The target is an acylglycerol kinase family protein from Jeotgalibaca porci.

Target sequence: MLKCFVIINPSSGKIRYKEYLPELTNVLKQKFSEIELVYTEKKGDGIHYGLTTDADTVIVVGGDGTIREVVNGLMQQERVPKLGVIPAGTVNDLARALNIPLHPFKAIAVLKKDTVKYIDVG

Starting nanobody, numbered sequentially along the chain: QVQLQESGGGLVQPGGSLRLSCAASGSLSSAYVIGWYRQTPGNQRELVATIFSSGRTDYADSLKGRFTISRENAENTVYLQMNSLKPEDTAIYYCKYLSLGLLGPQEPYWGQGTQVTVSS

Predicted structure:
């Protein structure tokens, strides 16, 4: 069965994560049998979570710094899970390069569609 | 997909320098990360440095100041500049590409590696 690991930087973004977390969770429950949510508290937490996750999919809720930390952790694993992004930073360069909508609810709507094509639609 | 070819390894004396190249071919994502790794016999590959398509770089704490990862803007080539080399830097060096835009189980793309030997 499929496991999803959600890494949240609670200090990020204009729209606080608590406003959209119920919708995100609802979407993920439709796709995954197991969902674990964790929160970053300090620099380096994203690296730790990326290094240690055994999930099939990792969702990062945060800005470019949080995403970069998680990716650096994932890069230390032999197999890398699917990576999804809910942009919650100031600049969001990675989300922009991926054509992911910068509004969290719109990004969640894109995530709800579960094909490779979903990444290409901003 | 994406193929990686490492080059630039060789035999060098302690204190010397080498520049490794990682040439990527194929269809690169608009958002990606390339990392350099090294592996000694009997050990897992150790991450040395990463460079993101944005140009952001990160390094293993133990290697700060001696190694620099960089990318040619017009080329799909990533470099690892290694200075002040020590015998403990002796390893096979690999590069790895990961697309950040894929949703699906990801198999990372690895090169075949290039040997660096630091010996007097």
């Amino acid at each position: 069965m499929l496991k999803c690991f959600v890494i949240i930087n609670p200090s990020s973004g204009k729209i606080r994560y608590k406003e959209y977390l119920p919708e995100l969770t609802n979407v993920l429950k439709q796709k995954f049998s197991e969902i674990e949510l964790v929160y970053t508290e300090k620099k380096g937490d994203g690296i730790h979570y990326g290094l240690t996750t055994d999930a099939d999919t990792v969702i990062v809720v945060g800005g470019d710094g949080t995403i970069r930390e998680v990716v650096n952790g994932l890069m230390q694993q032999e197999r890398v899970p699917k990576l999804g992004v809910i942009p919650a930073g100031t600049v969001n360069d990675l989300a922009r390069a991926l054509n992911i909508p910068l509004h969290p609810f719109k990004a969640i709507a894109v995530l709800k569609k579960d094909t490779v094509k979903y990444i290409d639609v901003g | 997909q994406v193929q990686l070819q490492e080059s630039g390894g060789g035999l060098v004396q302690p204190g010397g320098s080498l520049r490794l190249s990682c040439a990527a071919s194929g269809s690169l994502s608009s958002a990606y990360v390339i990392g350099w790794y090294r592996q000694t016999p009997g050990n897992q590959r150790e991450l040395v440095a990463t460079i993101f398509s944005s140009g952001r770089t990160d390094y293993a704490d133990s290697l700060k100041g001696r190694f620099t990862i960089s990318r040619e803007n017009a080329e799909n080539t990533v470099y690892l500049q290694m200075n002040s080399l020590k015998p403990e830097d002796t390893a096979i060096y690999y590069c790895k590409y990961l697309s950040l835009g894929l949703l699906g189980p990801q198999e990372p793309y690895w090169g075949q590696g290039t040997q660096v030997t630091v010996s007097s």

Every complex here is modelled and every binding outcome predicted, not measured.

## Round 1: I34→D and G101→F

In the starting binder, I34 in CDR1 grazes target M75, and G101 in CDR3 grazes target L98. Pairing I34→D with G101→F is worth a look, because it is predicted to impair binding severely. The variant cannot be placed reliably on the target, so contacts offer no explanation. Position 34 usually faces a nanobody's core, where a charge could disturb the fold, but either mutation may be responsible.

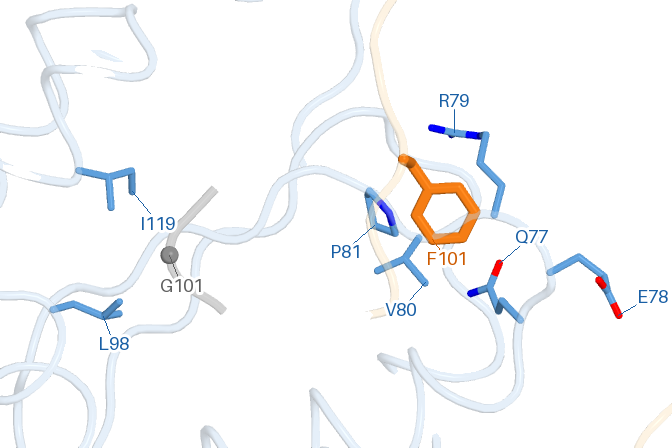
G101→F overlaid on the earlier pose near target V80, P81 and L98, with the old side chain gray, the new orange and the target blue. The close-ups each come from a single predicted structure, whose polar contacts are dashed; the discussion ignores those that don't recur across predictions.

## Round 2: R56→Q and D58→N

In CDR2, R56 lies against the like-charged target R68, while D58 forms a salt bridge to that arginine and a hydrogen bond to target N72. As long as R56→Q and D58→N are included, the binder is expected to track the incumbent closely, so neither is kept. The pose shifts, with Q56 still against target R68 and N58 against target N72. Together, these two charges seem to contribute little.

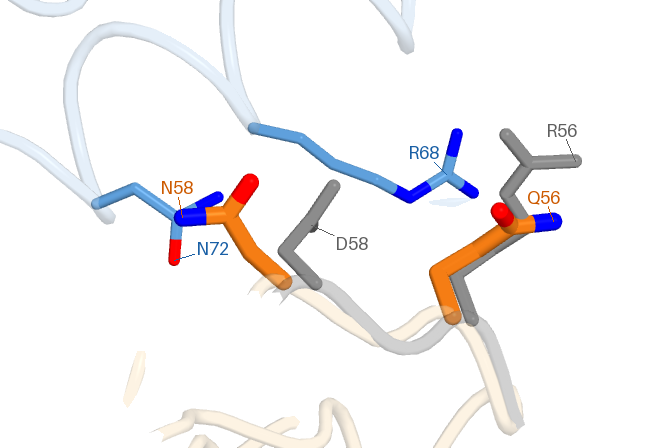
R56→Q and D58→N beside target R68 and N72.

## Round 3: I34→L

Binder I34, with its marginal contact to target M75, now changes alone. I34→L weakens predicted binding. Leucine grazes M75 too, but binder S30 loses its hydrogen bond to the backbone of target A97. Isoleucine's shape may help position CDR1, and it stays.

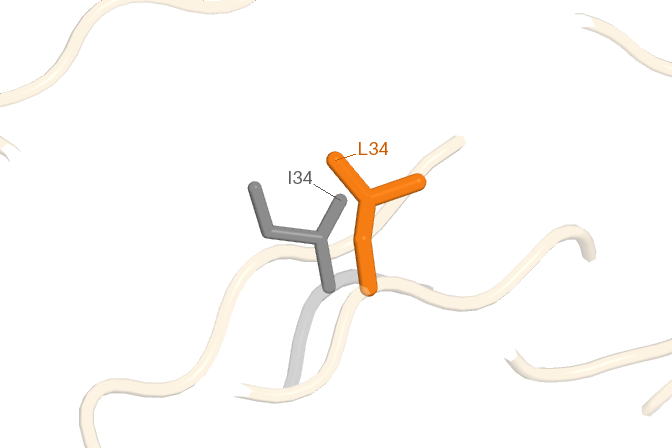
I34→L, with no target residue close enough to draw.

## Round 4: G101→R and G104→A

The CDR3 glycines G101 and G104 brush target L98 and K82, respectively. For the variant with G101→R and G104→A, predicted binding improves, making it the incumbent. The new residues touch the target only lightly, but binder L103 gains a backbone-to-backbone hydrogen bond with target L83 and packs against target L111. Replacing flexible glycines may settle the loop along the target's strand, though neither mutation can be credited alone.

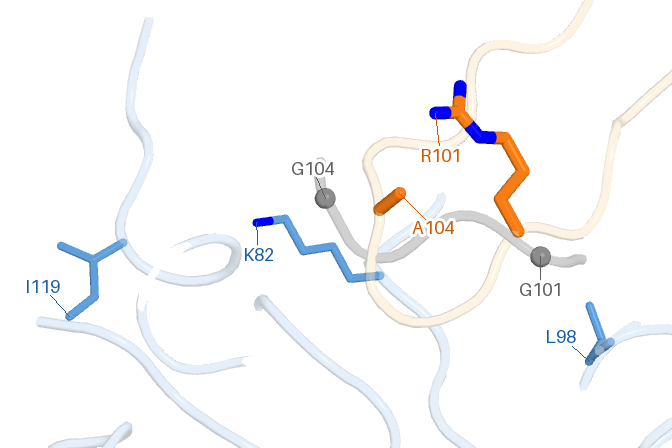
G101→R and G104→A near target K82, L98 and I119.

## Round 5: S54→T

S54 in CDR2 has no consistent contact with the target. Were the binder to take on S54→T, the predicted result would be an improvement in binding, so the mutation is carried forward. T54 rests against the target's helical residues D93 and L94. Threonine keeps the hydroxyl and adds a methyl group, which plausibly suits the leucine's nonpolar surface.

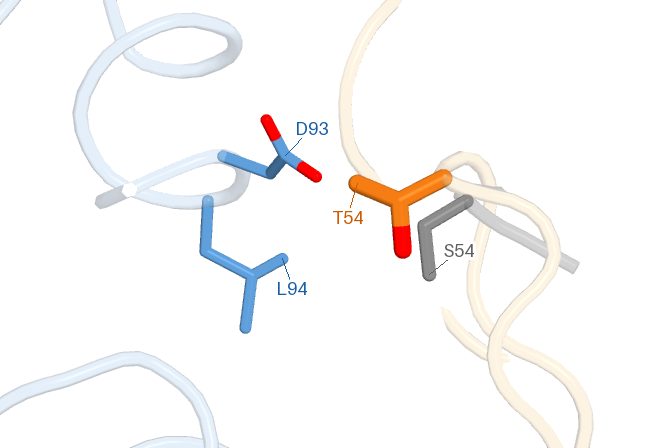
S54→T beside target D93 and L94.

## Round 6: R101→L and L103→I

Binder R101 skims target L83, while L103 bonds to that residue's backbone and packs against target G84 and L111. The pair R101→L and L103→I deserves a look, because it sharply impairs modelled binding. In a shifted pose, L101 meets target L98, but I103 loses the backbone bond and only grazes target K82. Binder L102 and P105 also lose their packing. Isoleucine's branching near the backbone may fit poorly here, although its effect is not isolated.

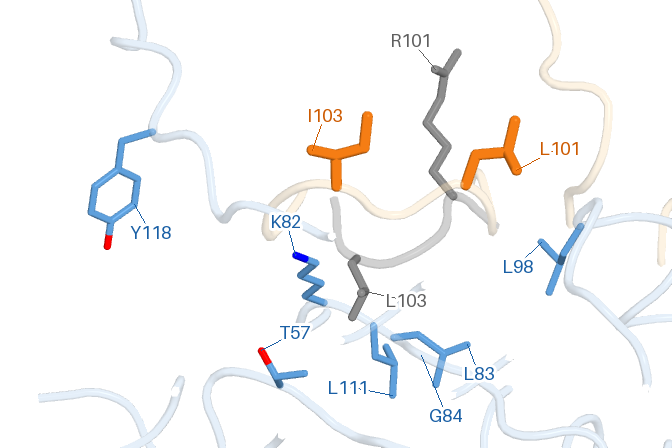
R101→L and L103→I among target K82, L83, G84, L98 and L111.

## Round 7: V33→L and R56→Q

Binder V33 sits against target V71 and M75, and binder R56 against target R68. As long as V33→L and R56→Q are included, the binder is predicted to underperform the incumbent. Q56 still meets R68, while L33 keeps M75 but loses V71. Since R56→Q is tolerated in round 2, albeit with another partner, the longer side chain at 33 is the likelier cause.

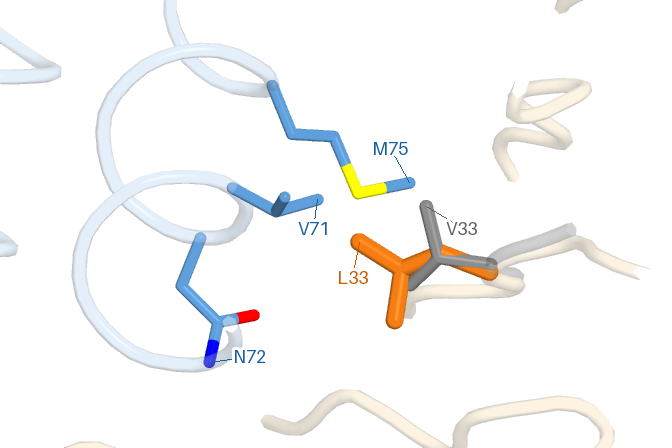
V33→L facing target V71, N72 and M75.

## Round 8: L100→T and L103→M

In CDR3, L100 contacts target V71, and L103 holds target L83, G84 and L111. Together, L100→T and L103→M weaken computed binding. The binder shifts, bringing T100 against target L98 and leaving M103 without the backbone bond. Binder A31 and F52 also lose contacts, while binder W110 gains a hydrogen bond to target E78. Either leucine, or both, may be needed to seat the loop.

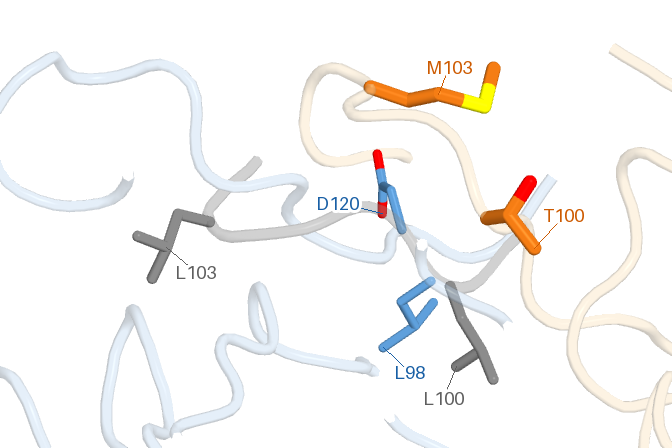
L100→T and L103→M near target L98 and D120, with the old binder overlaid on the new pose.

## Round 9: R101→K and L103→N

Binder R101 has only slight contact with target L83, whereas L103 is anchored at target L83, G84 and L111. For the variant with R101→K and L103→N, predicted binding deteriorates greatly. Both new residues merely skim the target. The backbone bond to L83 disappears, and binder L102 and P105 lose contacts. Lysine preserves the charge at 101, so suspicion falls on placing polar asparagine at a hydrophobic site.

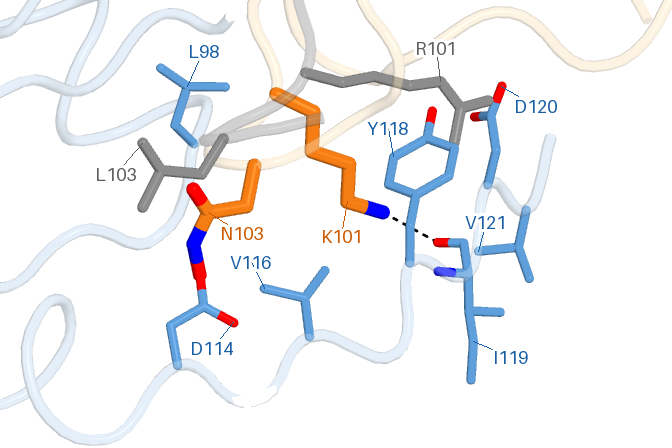
R101→K and L103→N near target L98, D114, V116 and Y118.

## Round 10: T54→D

Binder T54 rests on target D93 and L94. Were the binder to take on T54→D, the expected result would be weaker binding. D54 forms a salt bridge with target R68, but gives up threonine's packing and sits near the negative D93. Binder F52 also loses contact with target L94. Lost packing and charge repulsion probably outweigh the new ion pair.

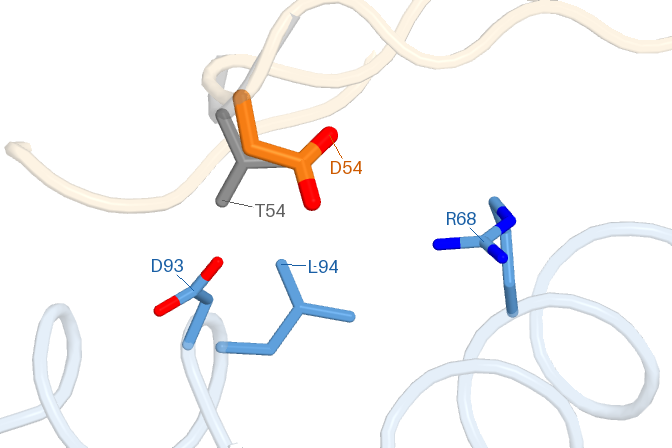
T54→D among target R68, D93 and L94.

## Round 11: T54→D and A104→G

The incumbent still has T54 against target D93 and L94, and A104 brushing target K82. Combining T54→D with A104→G merits a look, because it is predicted to impair binding. D54 now only grazes L94, G104 still brushes K82, and binder P105 loses its packing there. T54→D is unfavorable by itself, so this round does not establish what A104 contributes.

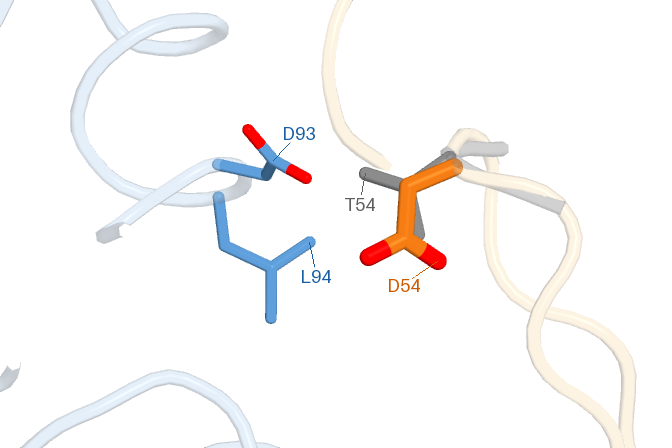
T54→D beside target D93 and L94.

## Round 12: R56→S

Binder R56 packs against target R68 despite their shared positive charge. With R56→S included, the binder is predicted to track the incumbent closely. Serine keeps the contact without the charge, while binder L103 loses touch with target G84. Relieving the apparent repulsion seems to buy little, and R56 stays.

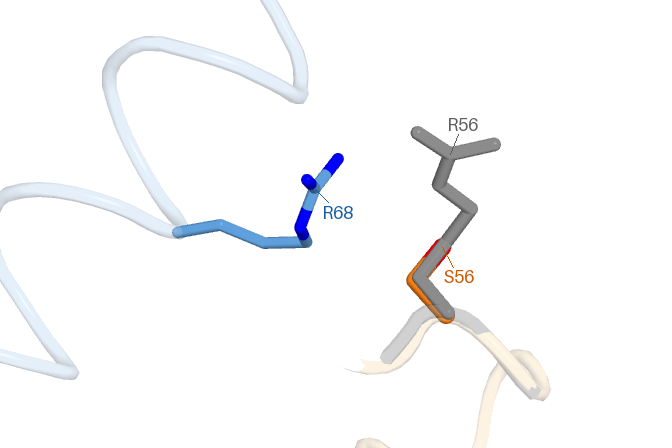
R56→S next to target R68.

## Round 13: R56→K

The same binder arginine, lying against target R68, now becomes another positive residue. R56→K leaves predicted binding essentially unchanged and is not kept. Lysine also contacts R68, and binder L103 again loses target G84. Such similar results from serine and lysine suggest that position 56 is permissive.

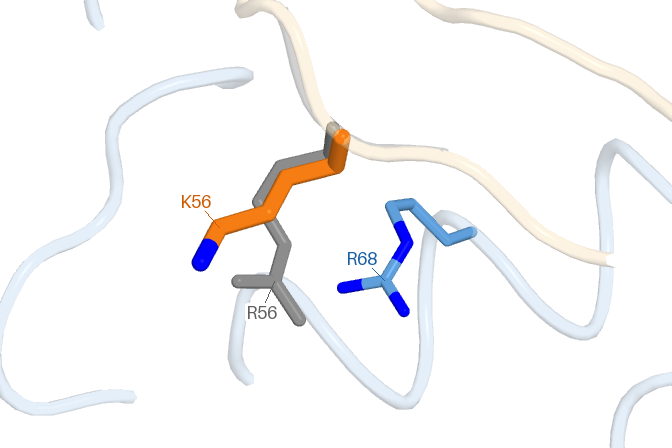
R56→K next to target R68.

## Round 14: S99→A and L102→F

In CDR3, S99 makes no lasting target contact, while L102 lies against target G84 and I100. For the variant with S99→A and L102→F, modelled binding improves, and both mutations join the incumbent. A99 still has no stable partner, but F102 keeps leucine's contacts and adds target V85. The larger ring probably covers this hydrophobic patch more fully, though an effect of alanine on loop shape cannot be excluded.

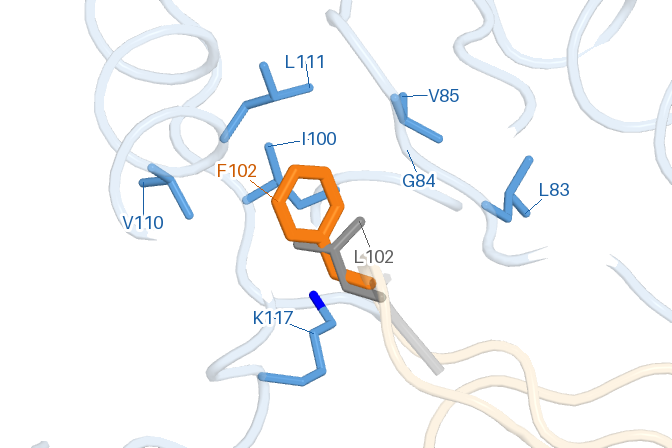
L102→F among target G84, V85, I100, V110 and L111.

## Round 15: L98→Y

The binder's own L98, in CDR3, packs against target M75 and V80. Were the binder to adopt L98→Y, the predicted result would be a drop in binding. Tyrosine keeps both contacts and reaches target V71, but binder V33 loses V71 and binder T54 loses target D93. The bulkier ring may gain its contact by displacing well-placed neighbours.

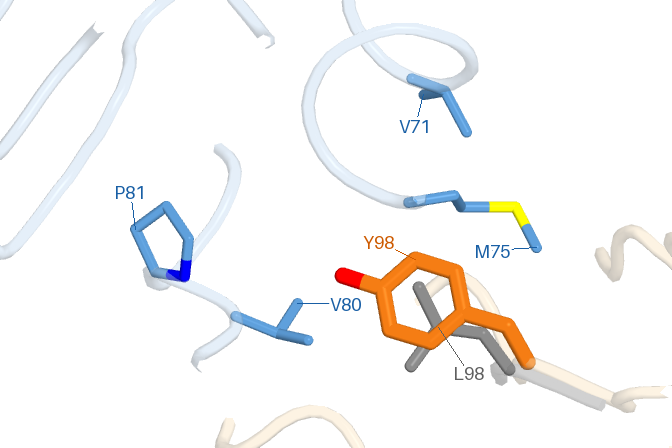
Binder L98→Y facing target V71, M75, V80 and P81.

## Round 16: L103→A

Binder L103 combines a backbone bond to target L83 with packing against target G84 and L111. L103→A is worth examining, because it impairs predicted binding. Alanine retains the hydrogen bond but loses the packing, which suggests that leucine's side chain matters in its own right.

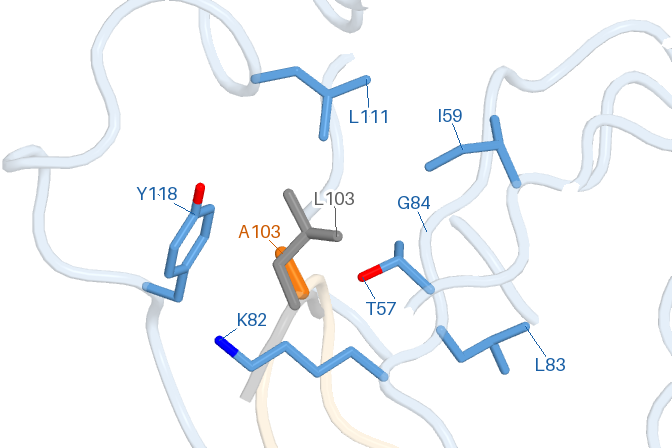
L103→A near target K82, L83, G84 and L111.

## What this target wants

The best design carries S54→T, S99→A, G101→R, L102→F and G104→A, and is predicted to bind far better than the start, with a confidently modelled interface.

Final sequence: QVQLQESGGGLVQPGGSLRLSCAASGSLSSAYVIGWYRQTPGNQRELVATIFSTGRTDYADSLKGRFTISRENAENTVYLQMNSLKPEDTAIYYCKYLALRFLAPQEPYWGQGTQVTVSS

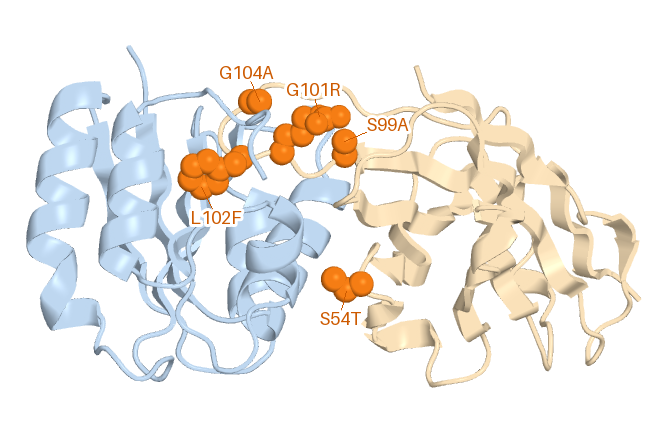
The final complex, with the target pale blue, the binder pale orange and the side chains that differ from the start as orange spheres.

The predictions favor a hydrophobic CDR3 laid along the target's K82 to V85 strand. Binder 103 is best as leucine, bonding to the backbone of target L83 and packing against target L111; every variant replacing it fares worse. Beside it, F102 covers target V85 and I100. F102 is favored together with A99, and R101 together with A104, with the individual contributions unresolved.

Around target V71, M75 and V80, the models favor keeping the binder's aliphatic V33, L98 and L100, with I34 probably supporting CDR1. Binder Y37, T50, F52 and K96 also engage this helix, though they remain untested. At binder 54, a small neutral threonine suits target D93 and L94, while position 56 tolerates several polar side chains.

The predictions argue against aspartate at binder 54, replacing I34, and extra bulk at 98 and probably 33. On this target, they favor preserving close nonpolar packing over trading it for a new salt bridge or hydrogen bond.